User: How can an antibody grip a surface where exposed prolines, methionine and valine lie among charged glutamates and arginines? The target is a 4Fe-4S Wbl-type domain-containing protein from Actinomycetes.

Target: MRAPAKNPCGTCPYRTDVPAGVWHPEEYAKLPPFDRDTASQPPGLFLCHQQDQRVCAGWAGCHDMEESLGVRVAALTGVAEDVIEAVLDYVSPVPLFASGEEAARHGMSGVEEPPDPARKAIDNLTRKRQARLQREQDSDSTH

Starting antibody Fv: VH: QVQLQQSRAELARPGASVKMSCKASGYTSTNNEIQWVKQRPGQALEWIGYIDLDDGETKNNQKFKDKATLTADKSSSTAYMQLSSLTSDDSAVYYCARFYRGRAYWGQGTTLTVSS VL: DIVLTQSPAILSVTPGDSVSLSCRASQSVDLYFHWYQQRSHESPRLLITYVWYAPSGIPSRFSGNGSGTDFTLNINSVETEDFGMYFCQQSLNGISTFGGGTKLEIK

Predicted complex (target, then binder):
């Protein structure tokens, strides 16, 4: 488990400057539950879509992490103390939406007709995924 | 633009099998899951399962695991559903559907009539 | 399996009335919840997806709200074209179920 990056990633839905519609609707639906009271939140850390096993910086910056069920569960289940401290202390250097619901509503507004910046981001993510899958298949074919 | 064209109505005897098709056109390769739904006359919609046209992976409603077999032909962008051991309870309209970026696309339905 | 219970089963109204249709899930489906309209002899039509998102082309008189287990479809000022069947659907974890439906009919 890795601490949040200094900056939220370039496709982070919590950023007010990220274009709407980059993510599929199913992924935007994951954001509002983290706005609930602690006991009703999902019990896990929200992870970055682009960086494996890294806590999402936008998520950490958007919420009061002292009220996060996911952070409390992570602390009790052996996530490194320095990662927990980094999440609790995280402050975003860029503007974020006030809640996961606001972030999701913004993202959803572009899903049917993504603006050009979102289309470019979608194409880039698709190329990266296909290249990774090809490398994984090439590794498996040595069996 | 996105279209799902289903095969013609089927008439079958109890105990037989039928195979119906759903041909997809006019969409990208990024989400190719085809859903299957049953509806008997005057009844609710009932989810059967889905198949991914790219890799053939399926997920099925447990109720239909021994009734419906989902297959696909990637080269023709066609999904198939085979219904086996037919009974009169299998008489229904069967829809295929695709959900893509906040929209739903439905086929016109295939009517199956199972009669003695 | 997650069971969806729609109420009422039949709702008789006059055009111009505002109505609400209810759907209750047997366990939380978070926001993986959708509403469909089906007119006689037609394929279903998606009205609302992910609780509140209306696809383009859906009239603004349709709206959705709710969370977890309790969901509502609202129709402000019912029009004659709105009569027909309404179904709710959940899609949590890629496994879907539908409700039994609500028939919206003219009084």
């Amino acid at each position: 488990m890795r601490a949040p990056a200094k900056n939220p990633c370039g496709t982070c839905p919590y950023r007010t400057d990220v274009p709407a519609g980059v993510w599929h609707p199913e992924e935007y639906a994951k954001l509002p539950p983290f706005d609930r009271d602690t006991a009703s939140q999902p019990p896990g850390l929200f992870l970055c879509h682009q960086q494996d096993q890294r806590v999402c910086a936008g998520w950490a910056g958007c919420h009061d992490m002292e009220e996060s069920l996911g952070v409390r569960v992570a602390a009790l289940t052996g996530v490194a103390e320095d990662v927990i401290e980094a999440v609790l202390d995280y402050v975003s250097p860029v503007p974020l939406f006030a809640s996961g619901e606001e972030a999701a509503r913004h993202g959803m507004s572009g899903v049917e007709e993504p603006p050009d910046p979102a289309r470019k981001a979608i194409d880039n993510l698709t190329r990266k995924r296909q290249a990774r899958l090809q490398r994984e298949q090439d590794s498996d074919s040595t069996h | 633009q996105v279209q799902l064209q289903q095969s013609r109505a089927e008439l079958a005897r109890p105990g037989a099998s039928v195979k119906m098709s759903c041909k997809a056109s006019g969409y990208t390769s990024t989400n190719n899951e085809i859903q299957w739904v049953k509806q008997r006359p005057g009844q609710a919609l009932e989810w059967i399962g889905y198949i991914d046209l790219d890799d053939g992976e399926t997920k099925n409603n447990q109720k239909f695991k021994d009734k419906a077999t989902l297959t696909a032909d990637k080269s023709s962008s066609t999904a198939y559903m085979q219904l086996s051991s037919l009974t009169s309870d299998d008489s229904a309209v069967y829809y295929c559907a695709r959900f893509y970026r906040g929209r739903a696309y439905w086929g016109q339905g295939t009517t199956l009539t199972v009669s003695s | 399996d997650i069971v969806l219970t729609q109420s009422p089963a039949i709702l008789s109204v006059t055009p111009g009335d505002s109505v609400s249709l209810s759907c209750r899930a047997s366990q939380s489906v978070d926001l993986y919840f959708h509403w469909y309209q089906q007119r006689s002899h037609e394929s279903p039509r998606l009205l609302i997806t992910y609780v509140w998102y209306a696809p383009s082309g859906i009239p603004s008189r349709f709206s959705g709200n709710g969370s977890g287990t309790d969901f509502t479809l609202n129709i402000n000022s019912v029009e004659t074209e709105d009569f027909g069947m309404y179904f709710c659907q959940q899609s949590l974890n890629g496994i879907s179920t539908f409700g039994g439906g609500t028939k919206l009919e003219i009084k």

Model: It must cover the nonpolar patches while giving buried charges a partner. All structures and outcomes here come from computation, not experiment. Numbering is sequential along each chain.

User: Could heavy-chain R101P with light-chain Y53W tighten the hold?

Model: No, the predicted hold is far looser. Heavy-chain Arg101 hydrogen-bonds to the backbone of target Gly21 and Val111, while light-chain Tyr53 lies against target Met108 and Val111 and hydrogen-bonds to Glu112. The variant has no reliable pose, perhaps because the guanidinium and hydroxyl both disappear.

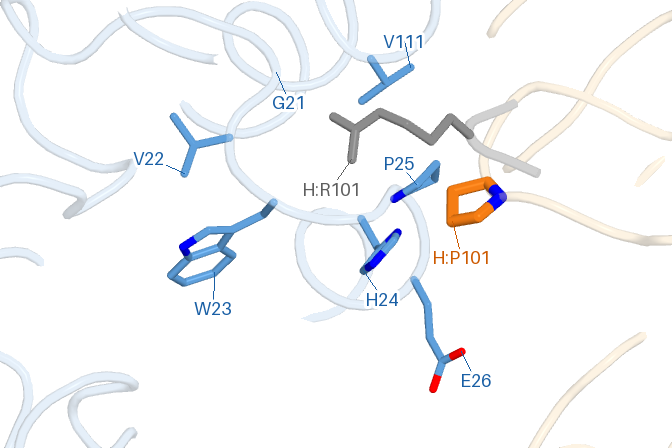
Heavy-chain R101P overlaid on the earlier pose near target Gly21 and Val111, with the old side chain gray, the new orange and target residues blue. The close-ups each come from a single predicted structure, whose polar contacts are dashed; the text counts only contacts that most of the models share.

User: Is the effect of heavy-chain E33D with light-chain W52F and S91T positive, negative or null?

Model: Strongly negative for predicted affinity. Light-chain Phe52 meets target Arg105 and Met108 as tryptophan does, and the other two positions have no steady contact either way. The contacts leave this drop unexplained.

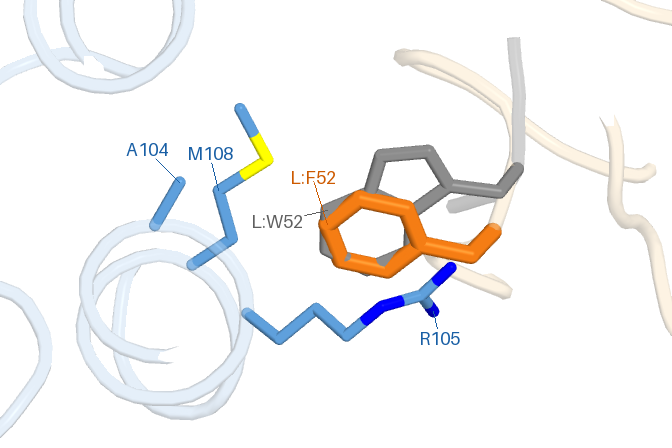
Light-chain W52F beside target Arg105 and Met108.

User: Do heavy-chain N31Y and light-chain D30Y increase or decrease binding?

Model: Predicted binding increases, making this the best design so far. Heavy-chain Tyr31 reaches target His24 and Glu26, where asparagine has no lasting contact. Light-chain Tyr30 trades a salt bridge with target Arg36 for contact with Pro33. Added ring surface plausibly helps, though neither replacement is isolated.

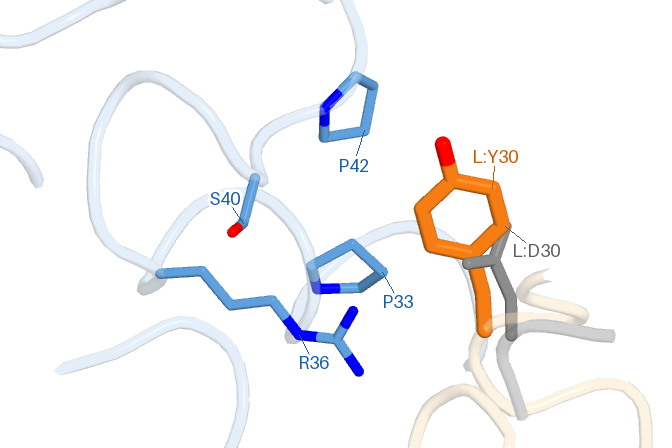
Light-chain D30Y near target Pro33 and Arg36.

User: What is expected from light-chain Y32E and S56R?

Model: Binding is likely comparable, so neither carries forward. Light-chain Tyr32 rests on target Glu26 and Ala29 and hydrogen-bonds to the Glu26 backbone; glutamate only grazes Glu26. Light-chain Arg56 loses serine's side-chain hydrogen bond to target Glu112 but keeps the backbone one and adds a salt bridge with Glu113. Gain and loss may cancel.

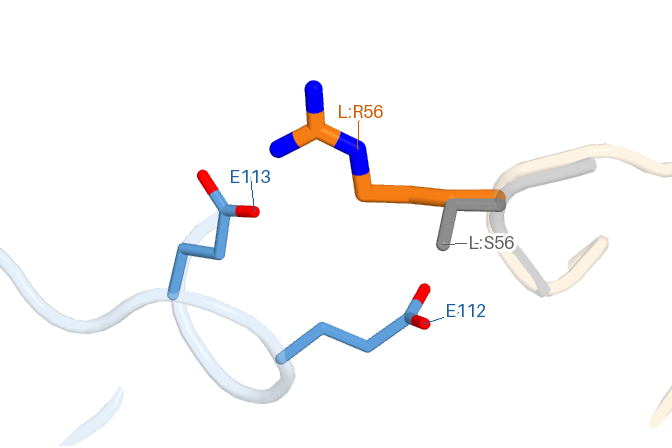
Light-chain S56R beside target Glu112 and Glu113.

User: Which way do heavy-chain S29M and R103Y with light-chain Y53H shift affinity?

Model: Sharply downward, by prediction. In the best design so far, the heavy-chain Ser29 backbone bonds to target Gln130, while heavy-chain Arg103 and light-chain Tyr53 both engage target Glu112. The variant cannot be placed with confidence; disturbing two partners of one carboxylate may be costly.

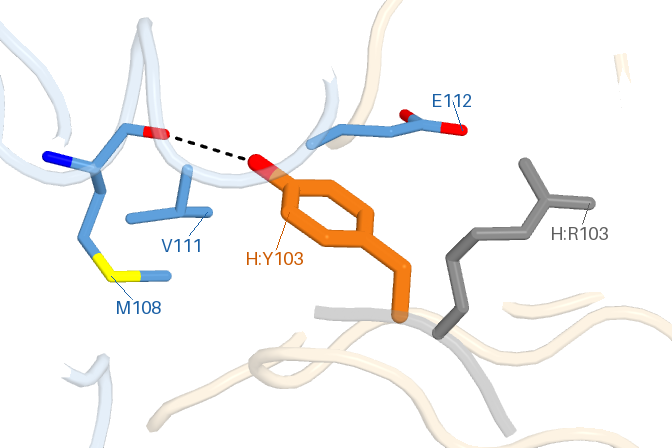
Heavy-chain R103Y near target Val111 and Glu112.

User: Are heavy-chain Y31N and R101I harmful or helpful?

Model: Very harmful to the modelled complex, whose pose becomes uncertain. Asparagine removes the ring beside target His24 and Glu26. Isoleucine, like proline, lacks side-chain donors for the target backbone at Gly21 and Val111. Since the starting design docks with heavy-chain Asn31, suspicion falls more on losing arginine.

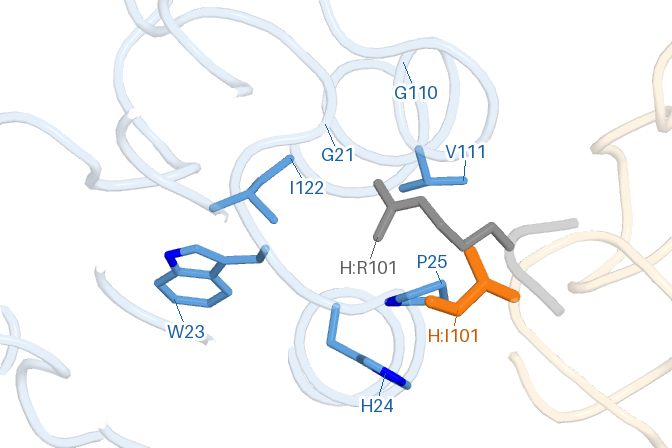
Heavy-chain R101I near target Gly21, His24 and Val111.

User: Could light-chain Y32D and P55Y give a tighter hold?

Model: No, a much looser one is predicted, without a dependable pose. Aspartate puts negative charge where tyrosine meets target Glu26, but glutamate is tolerated there in round four, so repulsion is an incomplete explanation. Light-chain Pro55 only brushes target Glu112, yet replacing it could reshape its loop.

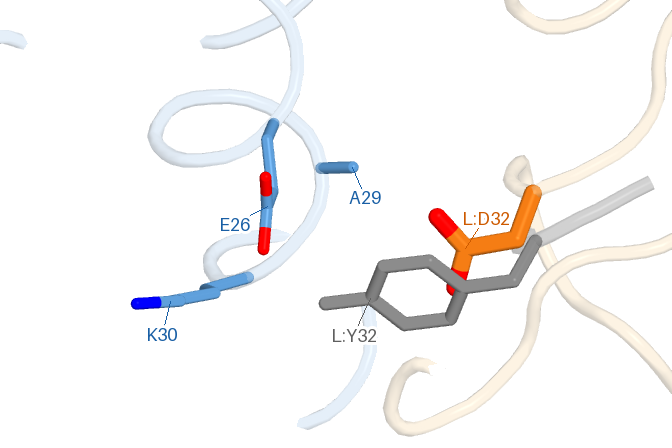
Light-chain Y32D near target Glu26 and Ala29.

User: What effect do light-chain Y32V and Y53W have on affinity?

Model: A strongly negative one, as computed, with no settled pose. The original tyrosines combine packing with hydrogen bonds, to the target's Glu26 backbone and Glu112 respectively. Valine is shorter and tryptophan bulkier, and neither offers a hydroxyl, which may matter here.

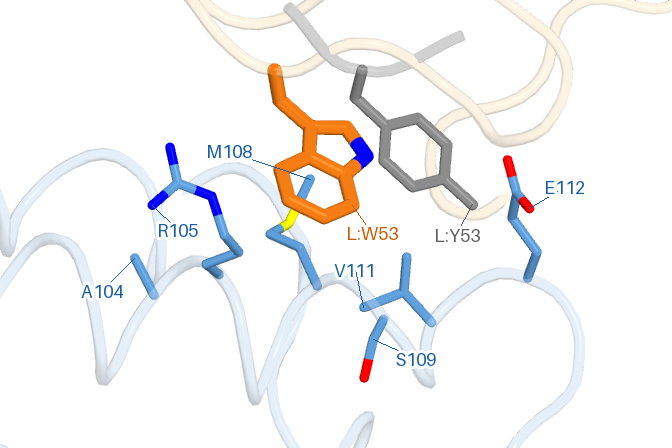
Light-chain Y53W near target Met108, Val111 and Glu112.

User: How would you classify binding with heavy-chain S29P and Y100S?

Model: Greatly decreased in the prediction, and the docking is unreliable. Proline could distort the backbone that bonds to target Gln130, while serine removes the ring resting against target His24. Either could be responsible.

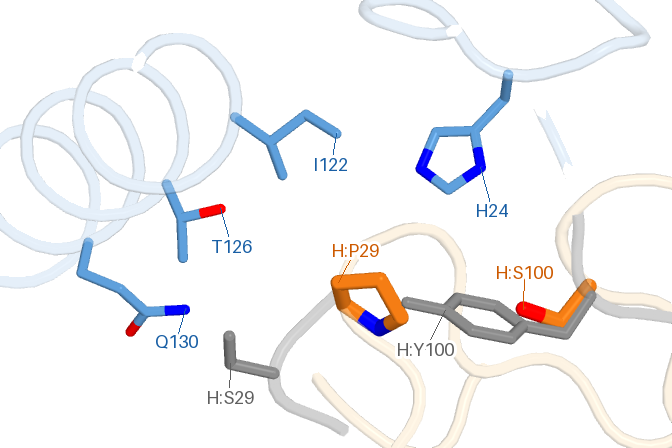
Heavy-chain S29P and Y100S overlaid on the earlier pose near target His24 and Gln130.

User: How should heavy-chain Y31H with light-chain P55N compare with the best design so far?

Model: Binding is likely badly impaired, with no trustworthy pose. Histidine offers target His24 and Glu26 a smaller ring than tyrosine. The light-chain proline near target Glu112 is also gone again, so lost loop rigidity is another candidate.

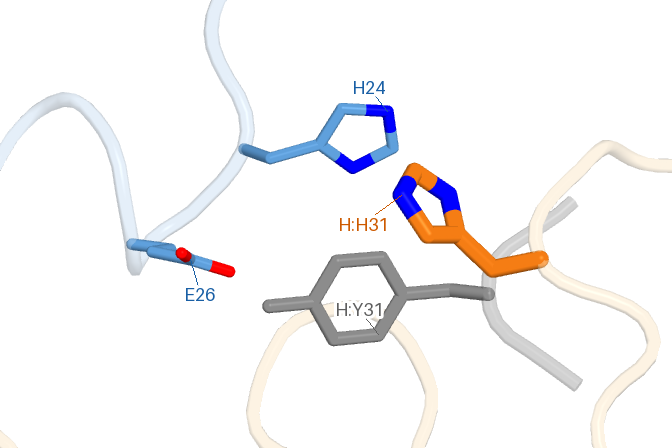
Heavy-chain Y31H beside target His24 and Glu26.

User: In which direction do heavy-chain Y100R and light-chain Y30T move affinity?

Model: Predicted affinity drops steeply. The tyrosines cover target His24 and Pro33 respectively, and flexible arginine and small threonine may not reproduce those flat contacts. Without a credible pose, that remains an inference.

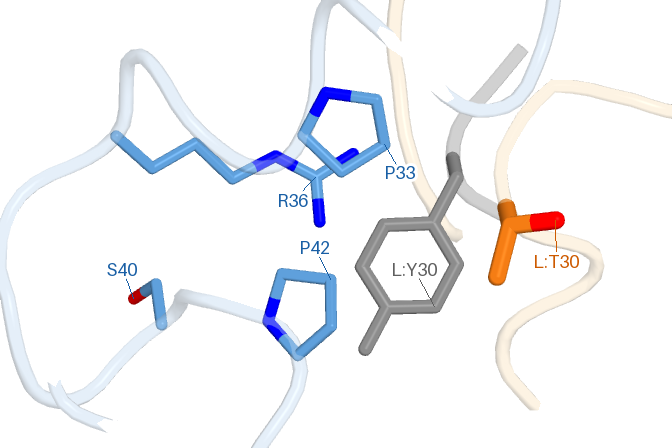
Light-chain Y30T near target Pro33 and Arg36.

User: Do heavy-chain Y31L and light-chain Y50S help or harm the complex?

Model: They are predicted to harm it severely, leaving its arrangement unresolved. Light-chain Tyr50 spans target Pro25, Glu26 and Ala29, so serine probably leaves a gap. Leucine also removes the ring beside target His24.

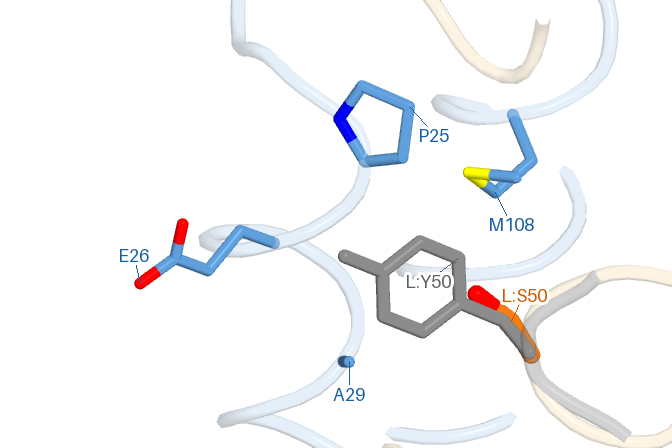
Light-chain Y50S overlaid on the earlier pose near target Pro25, Glu26 and Ala29.

User: Might heavy-chain R101G and light-chain Y30G tighten the grip?

Model: No, the modelled grip is far weaker, and no clear pose emerges. Glycines remove the side chains reaching target Gly21, His24, Val111 and Pro33, and may loosen both loops. Like proline and isoleucine, glycine cannot supply arginine's hydrogen bonds.

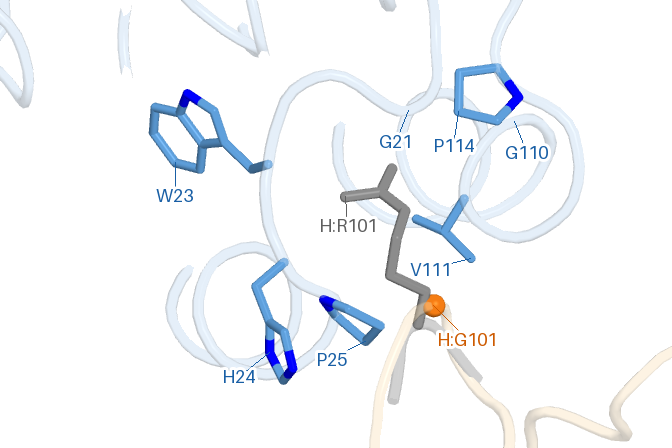
Heavy-chain R101G near target Gly21, His24 and Val111.

User: Is the effect of light-chain Y30W and A54S positive, negative or null?

Model: Positive for predicted affinity, and both carry forward. Tyrosine touches only target Pro33, whereas tryptophan also reaches Arg36, Ser40, Gln41 and Pro42. Light-chain position 54 skims target Glu112 either way, so the broader ring is a plausible but unisolated cause.

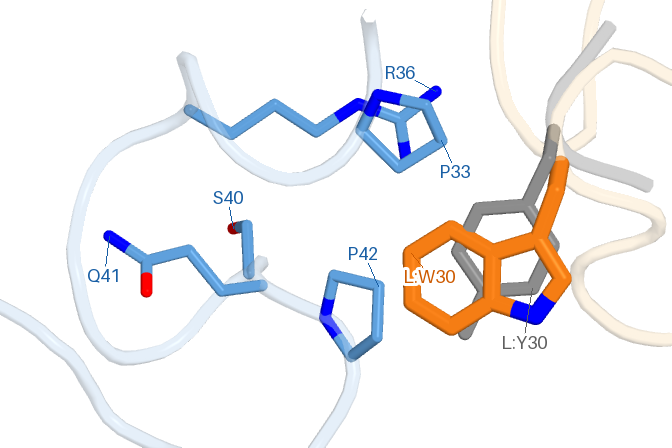
Light-chain Y30W near target Pro33, Arg36, Ser40, Gln41 and Pro42.

User: Is binding increased, decreased or unchanged by heavy-chain R103H with light-chain W30Q and S56H?

Model: Greatly decreased, by prediction. Heavy-chain His103 still touches target Glu112 but loses the salt bridge, and light-chain Gln30 loses all of tryptophan's steady contacts. Light-chain His56 reaches target Glu113 but keeps only the backbone hydrogen bond to Glu112. A new bond from heavy-chain Arg101 to the target's Trp23 backbone apparently cannot compensate.

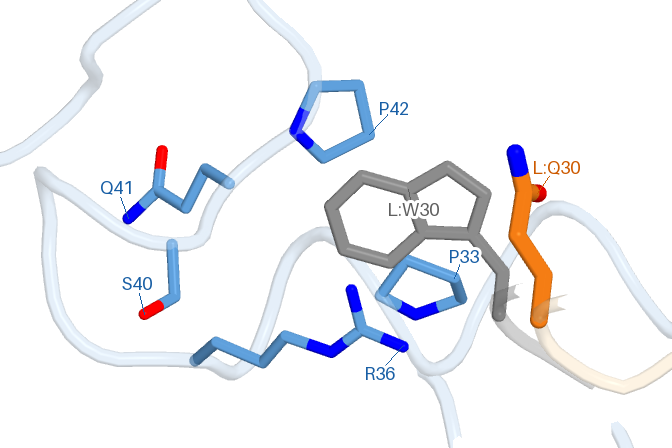
Light-chain W30Q near target Pro33, Arg36 and Pro42.

User: What is expected from heavy-chain D55L with light-chain W30D and L31W?

Model: Binding likely improves, and all three are kept. Heavy-chain Leu55 meets target Leu133, where aspartate has no steady contact. Light-chain Asp30 covers less than tryptophan but keeps target Pro33 and restores the Arg36 salt bridge. Light-chain Trp31 retains leucine's contact with target Pro32, leaves Pro33, and adds Ala29, Glu101 and Ala104.

Light-chain Tyr50 also regains target Met108. Together these gains seem to outweigh losing the heavy-chain Ser29 bond to target Gln130 and the heavy-chain Asp54 salt bridge to target Arg129.

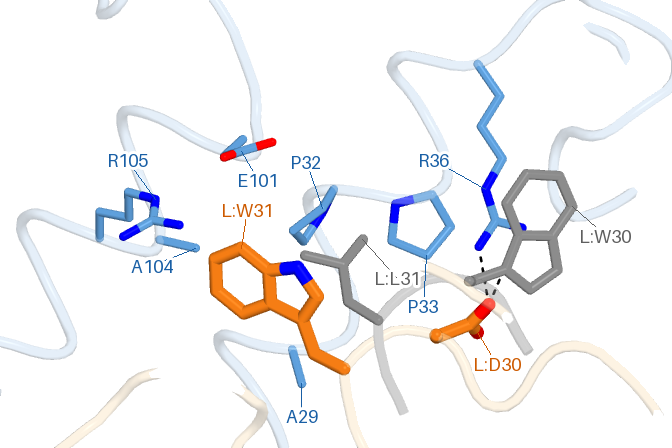
Light-chain L31W and W30D near target Ala29, Pro32, Pro33, Arg36 and Ala104.

User: Which design is best overall?

Model: The one from that round, with a confident modelled interface and far better predicted binding than the start. It carries heavy-chain N31Y and D55L and light-chain L31W and A54S.

Final design: VH: QVQLQQSRAELARPGASVKMSCKASGYTSTYNEIQWVKQRPGQALEWIGYIDLDLGETKNNQKFKDKATLTADKSSSTAYMQLSSLTSDDSAVYYCARFYRGRAYWGQGTTLTVSS VL: DIVLTQSPAILSVTPGDSVSLSCRASQSVDWYFHWYQQRSHESPRLLITYVWYSPSGIPSRFSGNGSGTDFTLNINSVETEDFGMYFCQQSLNGISTFGGGTKLEIK

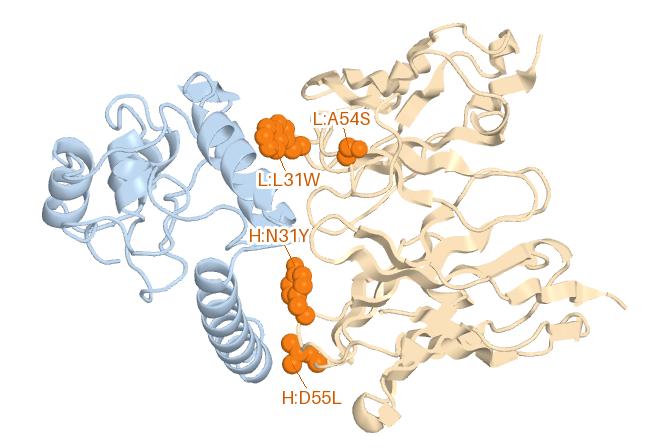
The final complex, with the target pale blue, the binder pale orange and side chains differing from the start as orange spheres.

User: What does this target want from a binder?

Model: The predictions favor broad rings beside well-placed polar groups, although grouped replacements leave individual contributions uncertain.

On the heavy chain, they favor Arg101 for the target backbone at Gly21 and Val111, Arg103 for Glu112, tyrosines at 31 and 100 around His24, and nonpolar Leu55 against Leu133.

On the light chain, they favor Trp31, Tyr32 and Tyr50 along the target's Pro25 to Pro32 stretch, Trp52 over Arg105 and Met108, and Tyr53 and Ser56 hydrogen-bonding to Glu112. Position 30 suits either a large ring or an aspartate paired with target Arg36.

They argue against removing either heavy-chain arginine, shrinking the central rings, or replacing light-chain Tyr53 or Pro55.